The target was an Exodeoxyribonuclease X-like C-terminal domain-containing protein.

Target sequence: MSNILTFGKYKNQTIEEVYGKDVQYARWLRPQDILIGSKPDIKQFLEDKFKDSDNSYLMTWGKYKNHTIKWIHTTDKAYFQWLQKNDYVAKNCPKLKEALDTIDA

Starting nanobody (VHH), numbered sequentially along the chain: QLQLVESGGGLVQPGGSLRLSCEASGSTISDYDMAWYRQAPGKQRELVAWINDDGSPLYADSVKGRFTISRDNAKNTVYLQMNSLRPEDTAIYYCAAEDKYIPGPMNHWGKGTPVTVSS

Predicted starting complex, target first:
């Protein structure tokens, strides 16, 4: 089946199986054209499962490293508002600032 | 515990070559898929090259034909041969490994080795 992974720790498993047991791996895999660019059934499955999912800015530092700003907005609104008002972010993280303002727009 | 240490980065002129090494310790790499990532200033870290545990490689389109990933399981080392380097290849390069026993993608990372391509 063209839905079978040929790489990594889930080699020889279907994308459906991976989605069911390791959703963060599946989410990470969605944009990885190097790994799945030649596998349209895997790409379609991941697009179908994640089309409305959170692809907002991913934090690379701080309390919620590796969480998206949309998730933070939902989970800890005070921290989101602190980021949004943060002088360091405004000066040094223009992509993050734009993304924060987009969520509240 | 798998530990990864990159070396071989530096300053090179456009069109030049560099060979990065990633030495592993604490465990053998023979059962791991291995990868090189890079992060340019102001950009997200991106996957550049992947090598399966059986030695089969995969490459980002931006580096195909110029970069070669390889592994030497006997030396517990992964390499990235970078030829025909361009200014847009300037980045910190990270070695990474996928752990079979931990959920999620890349679970082991090196500290990175900087590569600057400048005329």
């Amino acid at each position: 089946m063209s839905n079978i992974l040929t790489f990594g720790k889930y080699k020889n498993q279907t994308i459906e199986e991976v989605y069911g047991k390791d959703v963060q791996y599946a989410r990470w895999l969605r944009p990885q054209d190097i790994l799945i660019g030649s596998k349209p059934d895997i790409k379609q499955f991941l697009e179908d499962k994640f089309k409305d999912s959170d692809n907002s800015y991913l934090m690379t530092w701080g309390k919620y490293k590796n969480h998206t700003i949309k998730w933070i907005h939902t989970t800890d609104k005070a921290y989101f508002q602190w980021l949004q008002k943060n002088d360091y972010v405004a000066k040094n993280c223009p992509k993050l600032k734009e993304a924060l303002d987009t969520i509240d727009a | 515990q798998l530990q990864l240490v990159e070396s071989g980065g530096g300053l090179v002129q456009p069109g030049g070559s560099l060979r990065l090494s990633c030495e592993a310790s604490g465990s053998t790499i023979s059962d791991y898929d291995m990868a090189w990532y890079r992060q340019a200033p102001g950009k997200q870290r991106e996957l550049v090259a992947w090598i399966n545990d059986d030695g089969s490689p995969l490459y980002a389109d931006s580096v195909k034909g110029r970069f070669t990933i390889s592994r030497d399981n006997a030396k517990n080392t992964v390499y990235l041969q970078m030829n025909s380097l361009r200014p847009e290849d300037t980045a910190i390069y990270y070695c990474a490994a996928e752990d079979k026993y931990i959920p999620g993608p890349m679970n082991h990372w090196g500290k990175g080795t900087p590569v600057t391509v400048s005329s």

All structures and binding changes below came from a computational model that judged predicted interfaces, and none was measured.

## Variant 1: L58I

Here is what L58I, in CDR2, did to this binder: it left predicted affinity about the same. The binder's Leu58 had rested against the target's Leu35. Isoleucine, equally hydrophobic but branched closer to the backbone, also reached the target's Phe7 and Ile34. Elsewhere, the binder's Asn52 gained a hydrogen bond to the backbone of the target's Gly8, while the binder's Glu98 lost touch with that glycine. Broader contact brought no clear benefit, and the starting design remained the current lead.

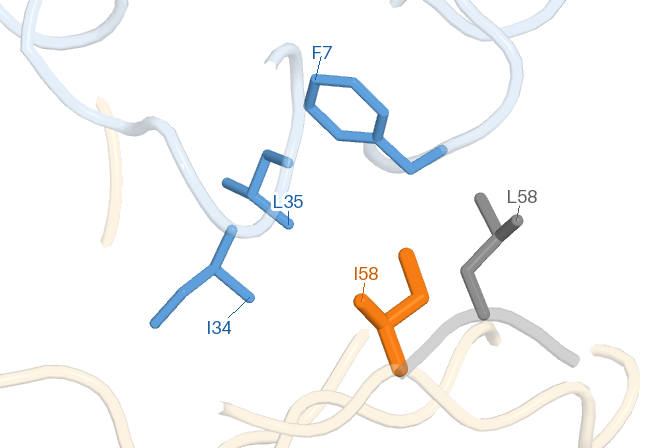
L58I beside the target's Phe7, Ile34 and Leu35, with the old side chain in gray, the new one in orange and target residues in blue. These views use one predicted model apiece and draw its polar contacts as dashes; the discussion ignores those that don't recur across predictions.

## Variant 2: N52A

The predicted outcome of N52A, also in CDR2, was no real change in binding. The binder's Asn52 had lain against the target's Phe7, whereas the shorter alanine made no steady contact. The salt bridge from the binder's Asp54 to the target's Lys11 disappeared too, suggesting that neither interaction was essential in this design. The edit was not kept.

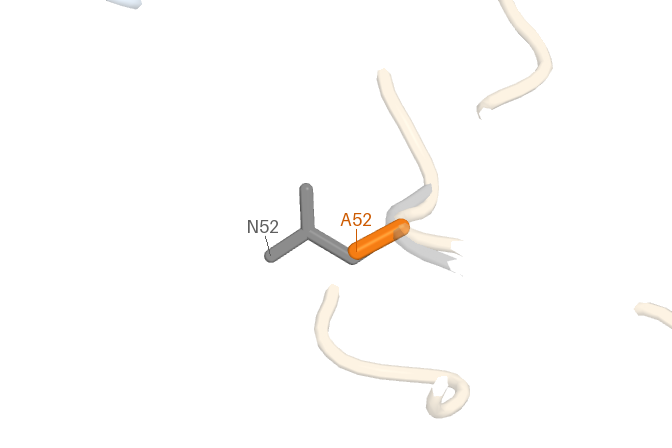
N52A, with the old binder laid onto the new pose and no target residue close enough to draw.

## Variant 3: E98S and K100H

After the CDR3 edits E98S and K100H, computed affinity was essentially unchanged. The binder's Glu98 had touched the target's Gly8, Lys9 and Tyr25, hydrogen bonding to the Lys9 backbone and to Tyr25. Serine only grazed Lys9. At binder position 100, histidine leaned on the target's Lys9 as lysine had.

The contacts did not explain why shedding those hydrogen bonds cost so little. Removing a positive charge near Lys9 may have compensated, but neither edit was tested alone, and neither was carried forward.

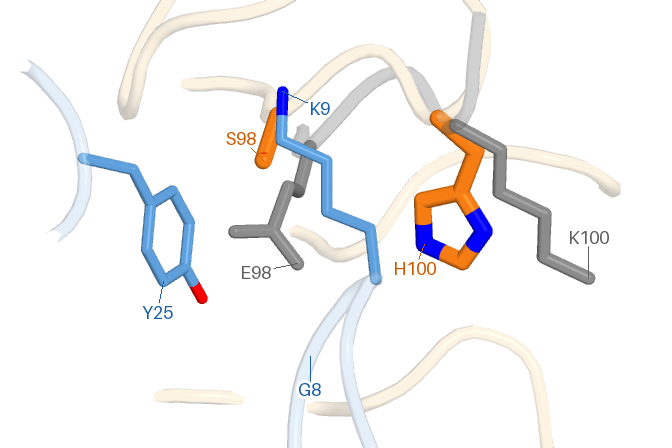
E98S and K100H with the target's Gly8, Lys9 and Tyr25.

## Variant 4: G104P

The G104P variant showed poorer predicted binding. In the current lead, the backbone of CDR3's Gly104 hydrogen bonded to the target's Lys9 and Asp22. With proline there, the binder could not be placed reliably, so its new contacts were unknown. Proline has no backbone NH to donate, restricts the loop's shape and adds bulk where glycine has only a hydrogen. Any of these could have disturbed the close backbone approach, and the edit was dropped.

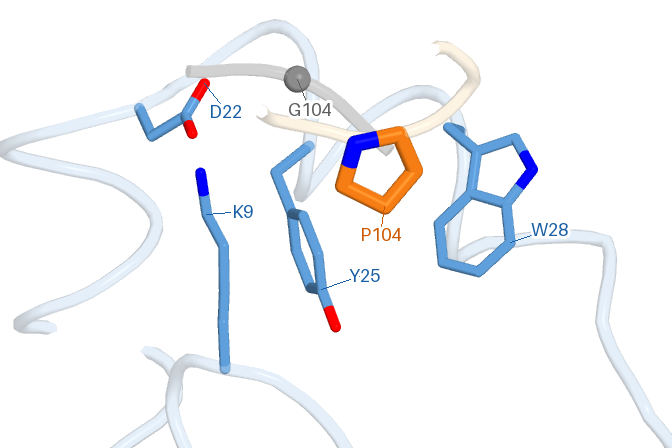
G104P with the target's Lys9, Asp22, Tyr25 and Trp28.

## Variant 5: D54I and D99E

For D54I in CDR2 with D99E in CDR3, the predicted verdict was an impaired binder. The binder's Asp54 had formed a salt bridge with the target's Lys11, and its Asp99 a backbone hydrogen bond to the target's Lys9. The variant's pose was uncertain. Isoleucine removed a charge, and the longer glutamate might have shifted CDR3. Since Variant 2 had lost the same salt bridge without penalty, that loss alone seemed an incomplete explanation. Both edits were set aside.

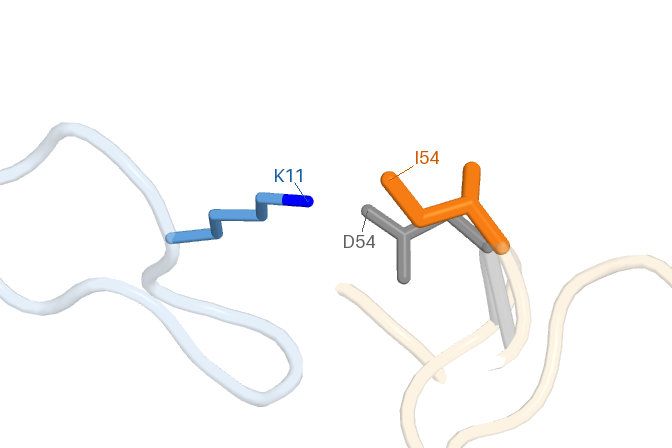
D54I near the target's Lys11, with the variant laid onto the earlier design's pose.

## Variant 6: E98I and I102V

Together, E98I and I102V in CDR3 lowered this binder's modelled affinity. Its Glu98 had hydrogen bonded to the target's Tyr25 and Lys9 backbone, and its Ile102 had bonded to Lys9 through its own backbone. No dependable pose emerged for the variant. An isoleucine side chain cannot replace glutamate's hydrogen bonds, but Variant 3 had managed without them, so awkward branching at 98 or the smaller side chain at 102 may have mattered. The current lead stood.

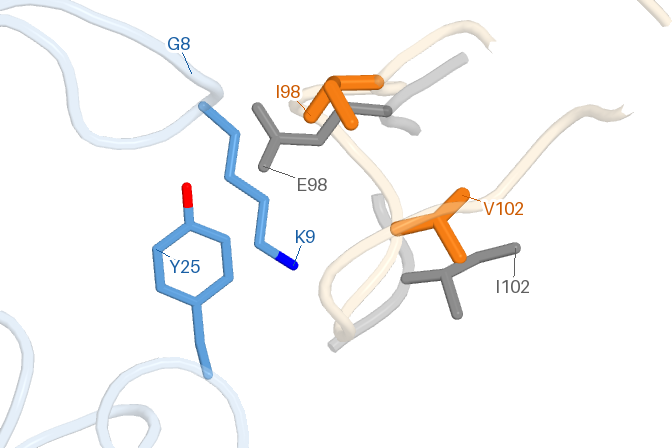
E98I and I102V with the target's Gly8, Lys9 and Tyr25.

## Variant 7: N52S and G104R

The outcome of N52S in CDR2 with G104R in CDR3 was a loss of predicted binding. The binder's Asn52 had touched the target's Phe7, and its Gly104 had bonded to the target's Lys9 and Asp22; the new contacts could not be established. Alanine had been tolerated at 52, so suspicion fell on arginine, which brought bulk and positive charge close to Lys9. The pairing left that unproven, and neither edit was kept.

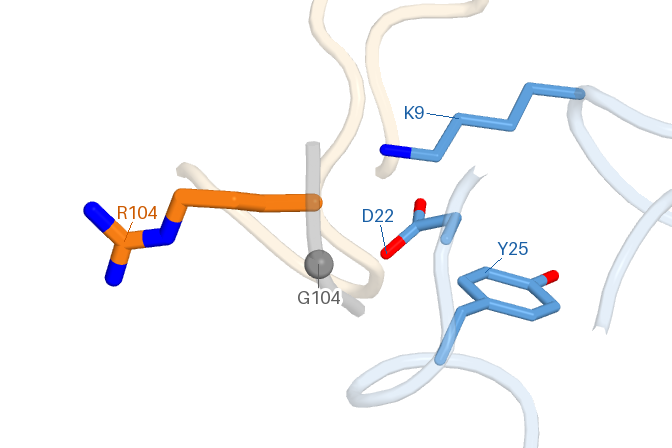
G104R near the target's Lys9, Asp22 and Tyr25, with the variant laid onto the earlier design's pose.

## Variant 8: K100E and P105W

Expected affinity after K100E and P105W, both in CDR3, was reduced. The binder's Lys100 had lain along the target's Lys9, and its Pro105 against the target's Tyr25 and Trp28. The variant had no trustworthy placement. Proline's compact ring suits aromatic faces and steadies a loop, so the much larger tryptophan may have fitted poorly, although an effect of the charge reversal could not be excluded. The pair was discarded.

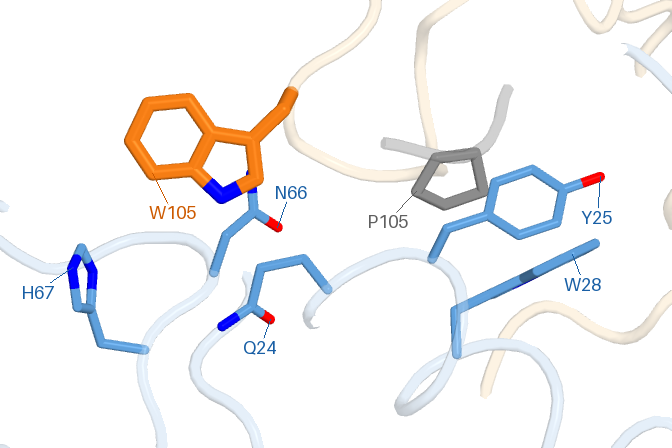
P105W among the target's Gln24, Tyr25, Trp28, Asn66 and His67, with the variant laid onto the earlier design's pose.

## Variant 9: G104T

The computed verdict on G104T was a weaker binder. The backbone bonds from the binder's Gly104 to the target's Lys9 and Asp22 could no longer be confirmed, because the pose became uncertain. Unlike proline, threonine retains a backbone NH, yet it also fared worse. This pointed to a need for glycine's small size or its freedom to adopt unusual backbone angles. Glycine stayed.

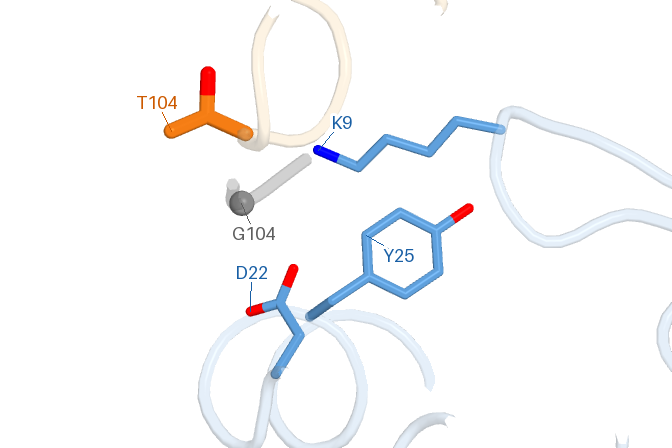
G104T with the target's Lys9, Asp22 and Tyr25.

## Variant 10: G104L and P105V

The variant carrying G104L and P105V showed poorer modelled binding. These CDR3 neighbours had supplied backbone bonds to the target's Lys9 and Asp22 and ring contact with its Tyr25 and Trp28. Their replacements gave no reliable pose and were not kept. The result fitted a need for glycine at 104, but left the effect of valine unresolved.

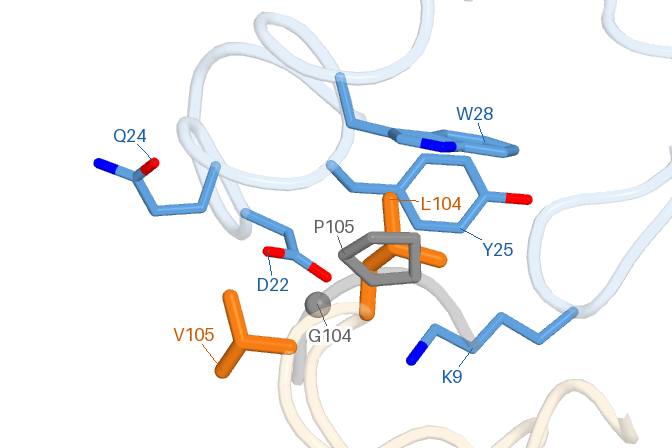
G104L and P105V near the target's Lys9, Asp22, Gln24, Tyr25 and Trp28, with the variant laid onto the earlier design's pose.

## Variant 11: D33H

Here is what D33H, in CDR1, did: it kept predicted affinity about level. Like aspartate, histidine sat against the target's Gly8 and hydrogen bonded to its backbone. The binder's Asn52 gained a bond to that backbone as well. A negative charge was apparently unnecessary for this contact, but with no clear gain, the starting design remained the current lead.

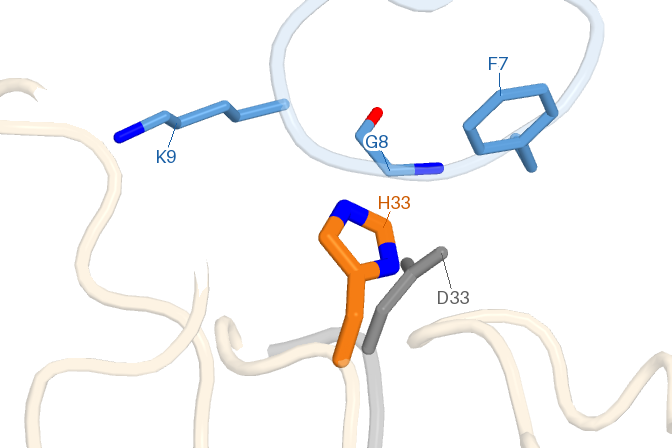
D33H with the target's Phe7, Gly8 and Lys9.

## Variant 12: P103L

The outcome of P103L, in CDR3, was a gain in predicted binding. The binder's Pro103 had only brushed the target's Lys9 and Asp22, whereas leucine settled against Asp22. Its longer reach, or the release of proline's constraint beside the binder's Gly104, may have improved the loop's fit.

The binder's Asn52 also gained a hydrogen bond to the backbone of the target's Thr6. In exchange, the binder's Trp50 and Glu98 lost their packing against the target's Trp28 and Tyr25, respectively, and its Asp99 lost the backbone bond to the target's Lys9. This variant became the current lead.

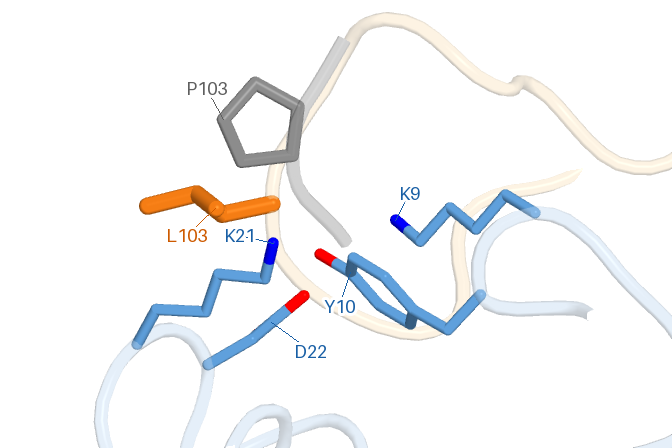
P103L with the target's Lys9, Tyr10, Lys21 and Asp22.

## Variant 13: I102E and G104T

After I102E and G104T, computed affinity fell far below that of the current lead. Both CDR3 positions had made backbone hydrogen bonds to the target's Lys9, with 104 also bonding to its Asp22. The variant could not be positioned with confidence. Threonine at 104 had already been harmful alone; glutamate at 102 may have added to the damage, though the background now differed too. Neither was retained.

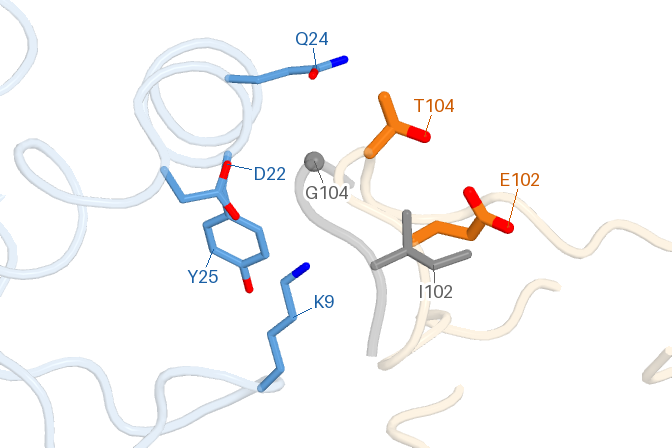
I102E and G104T with the target's Lys9, Asp22, Gln24 and Tyr25.

## Variant 14: D33S

The D33S variant showed better predicted binding. Locally this was surprising, since serine gave up aspartate's hydrogen bond to the backbone of the target's Gly8 and scarcely reached that residue. However, the binder's Trp50 and Glu98 regained their packing against the target's Trp28 and Tyr25, and its Asn52 switched its hydrogen bond from the target's Thr6 backbone to that of Gly8. The smaller side chain perhaps let its neighbours settle differently. D33S joined P103L in the current lead.

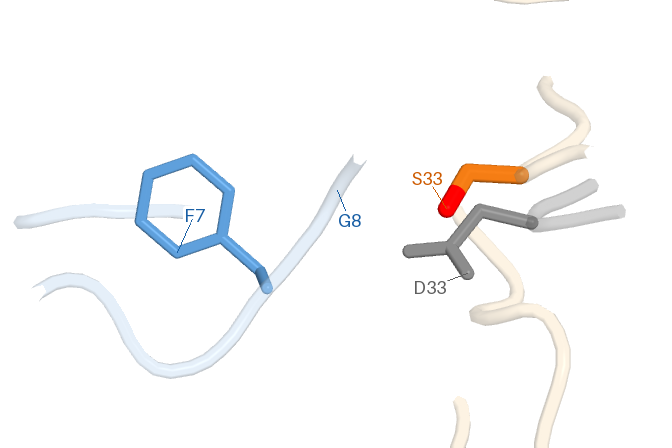
D33S with the target's Phe7 and Gly8.

## Variant 15: Y32D and I102L

For Y32D in CDR1 with I102L in CDR3, the modelled verdict was an improved binder. Neither tyrosine nor aspartate at 32 made steady target contact, and leucine at 102 preserved the backbone bond to the target's Lys9. The binder's Glu98 and Lys100 lost their packing against the target's Tyr25 and Lys9, respectively. These contacts did not explain the gain, and neither edit could be credited alone. Both entered the current lead.

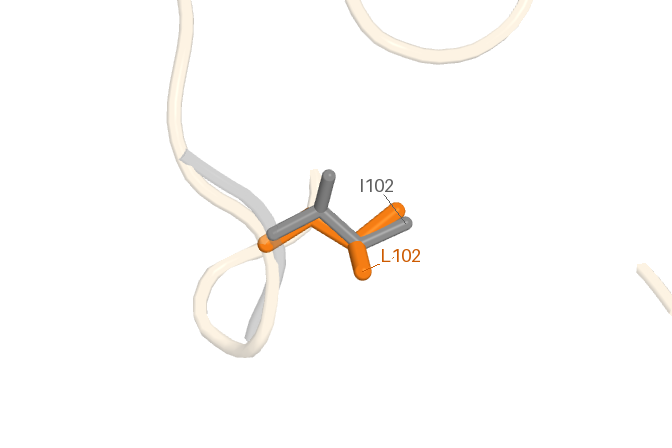
I102L, with the old binder laid onto the new pose and no target residue near enough to draw.

## Variant 16: N52L

N52L sharply lowered this binder's predicted affinity. In the current lead, Asn52 had touched the target's Phe7 and hydrogen bonded to its Gly8 backbone; with leucine, no convincing pose was found. Alanine could not make that side-chain bond either, yet had been tolerated in the starting design. Leucine's nonpolar bulk beside the target's backbone was therefore a plausible cause, unless the bond had since become more important. Asparagine stayed.

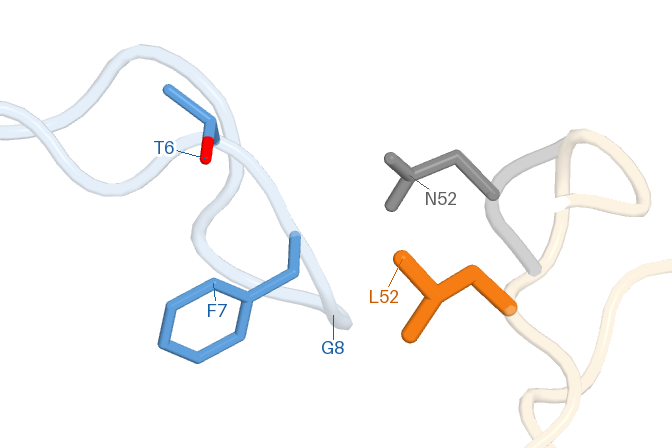
N52L with the target's Thr6, Phe7 and Gly8.

## Variant 17: S33D and L58K

The outcome of S33D in CDR1 with L58K in CDR2 was a gain in computed binding. Where serine had hardly met the target's Gly8, the restored aspartate lay against it, bonded to its backbone and now formed a salt bridge with the target's Lys11. Lysine at 58 kept leucine's contact with the target's Leu35 and added Ile34, presumably through its hydrocarbon stem. The binder's Met106 gained contact with the target's Trp28, while its Asn52 let go of the target's Phe7 and Gly8.

Serine had earlier outperformed aspartate, so either the preference at 33 depended on its surroundings or L58K outweighed a cost. Both edits were kept.

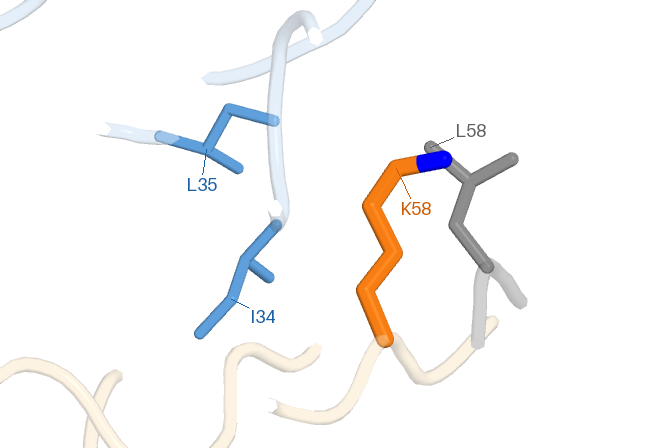
L58K with the target's Ile34 and Leu35.

## The final design

Variant 17 was the best overall, with far better predicted binding than the start. It carried Y32D, L58K, I102L and P103L, position 33 having returned to aspartate.

Final sequence: QLQLVESGGGLVQPGGSLRLSCEASGSTISDDDMAWYRQAPGKQRELVAWINDDGSPKYADSVKGRFTISRDNAKNTVYLQMNSLRPEDTAIYYCAAEDKYLLGPMNHWGKGTPVTVSS

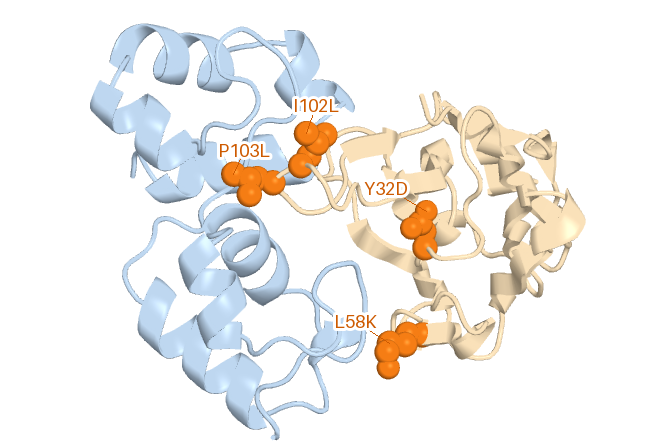
The whole final complex, with the target in pale blue, the binder in pale orange and side chains that differ from the start as orange spheres.

## What this target wanted

The predictions favored a CDR3 that offered backbone hydrogen bonds from positions 99, 102 and 104 to the target's Lys9, and from 104 to its Asp22. The preferred loop had leucine at 102 and 103, glycine at 104, and proline at 105 against the target's Tyr25 and Trp28.

They also favored nonpolar surface over the target's Trp28, Ile34 and Leu35, supplied by the binder's Leu47, Trp50, Ala60, Met106 and a side chain with ample hydrocarbon at 58. Polar contacts completed the final interface: the binder's Asp33 and Asp53 paired with the target's Lys11, while its Tyr37, Asn52 and Glu98 hydrogen bonded to the target's Trp28, Thr6 backbone and Tyr25, respectively. Position 33 accepted several polar residues, and the framework contacts were never tested by edits.

Above all, the predictions favored leaving the binder's Gly104 alone, since every variant that replaced it fared worse. They also argued against leucine-like bulk at 52 and, on the weaker evidence of paired edits, against replacing Pro105.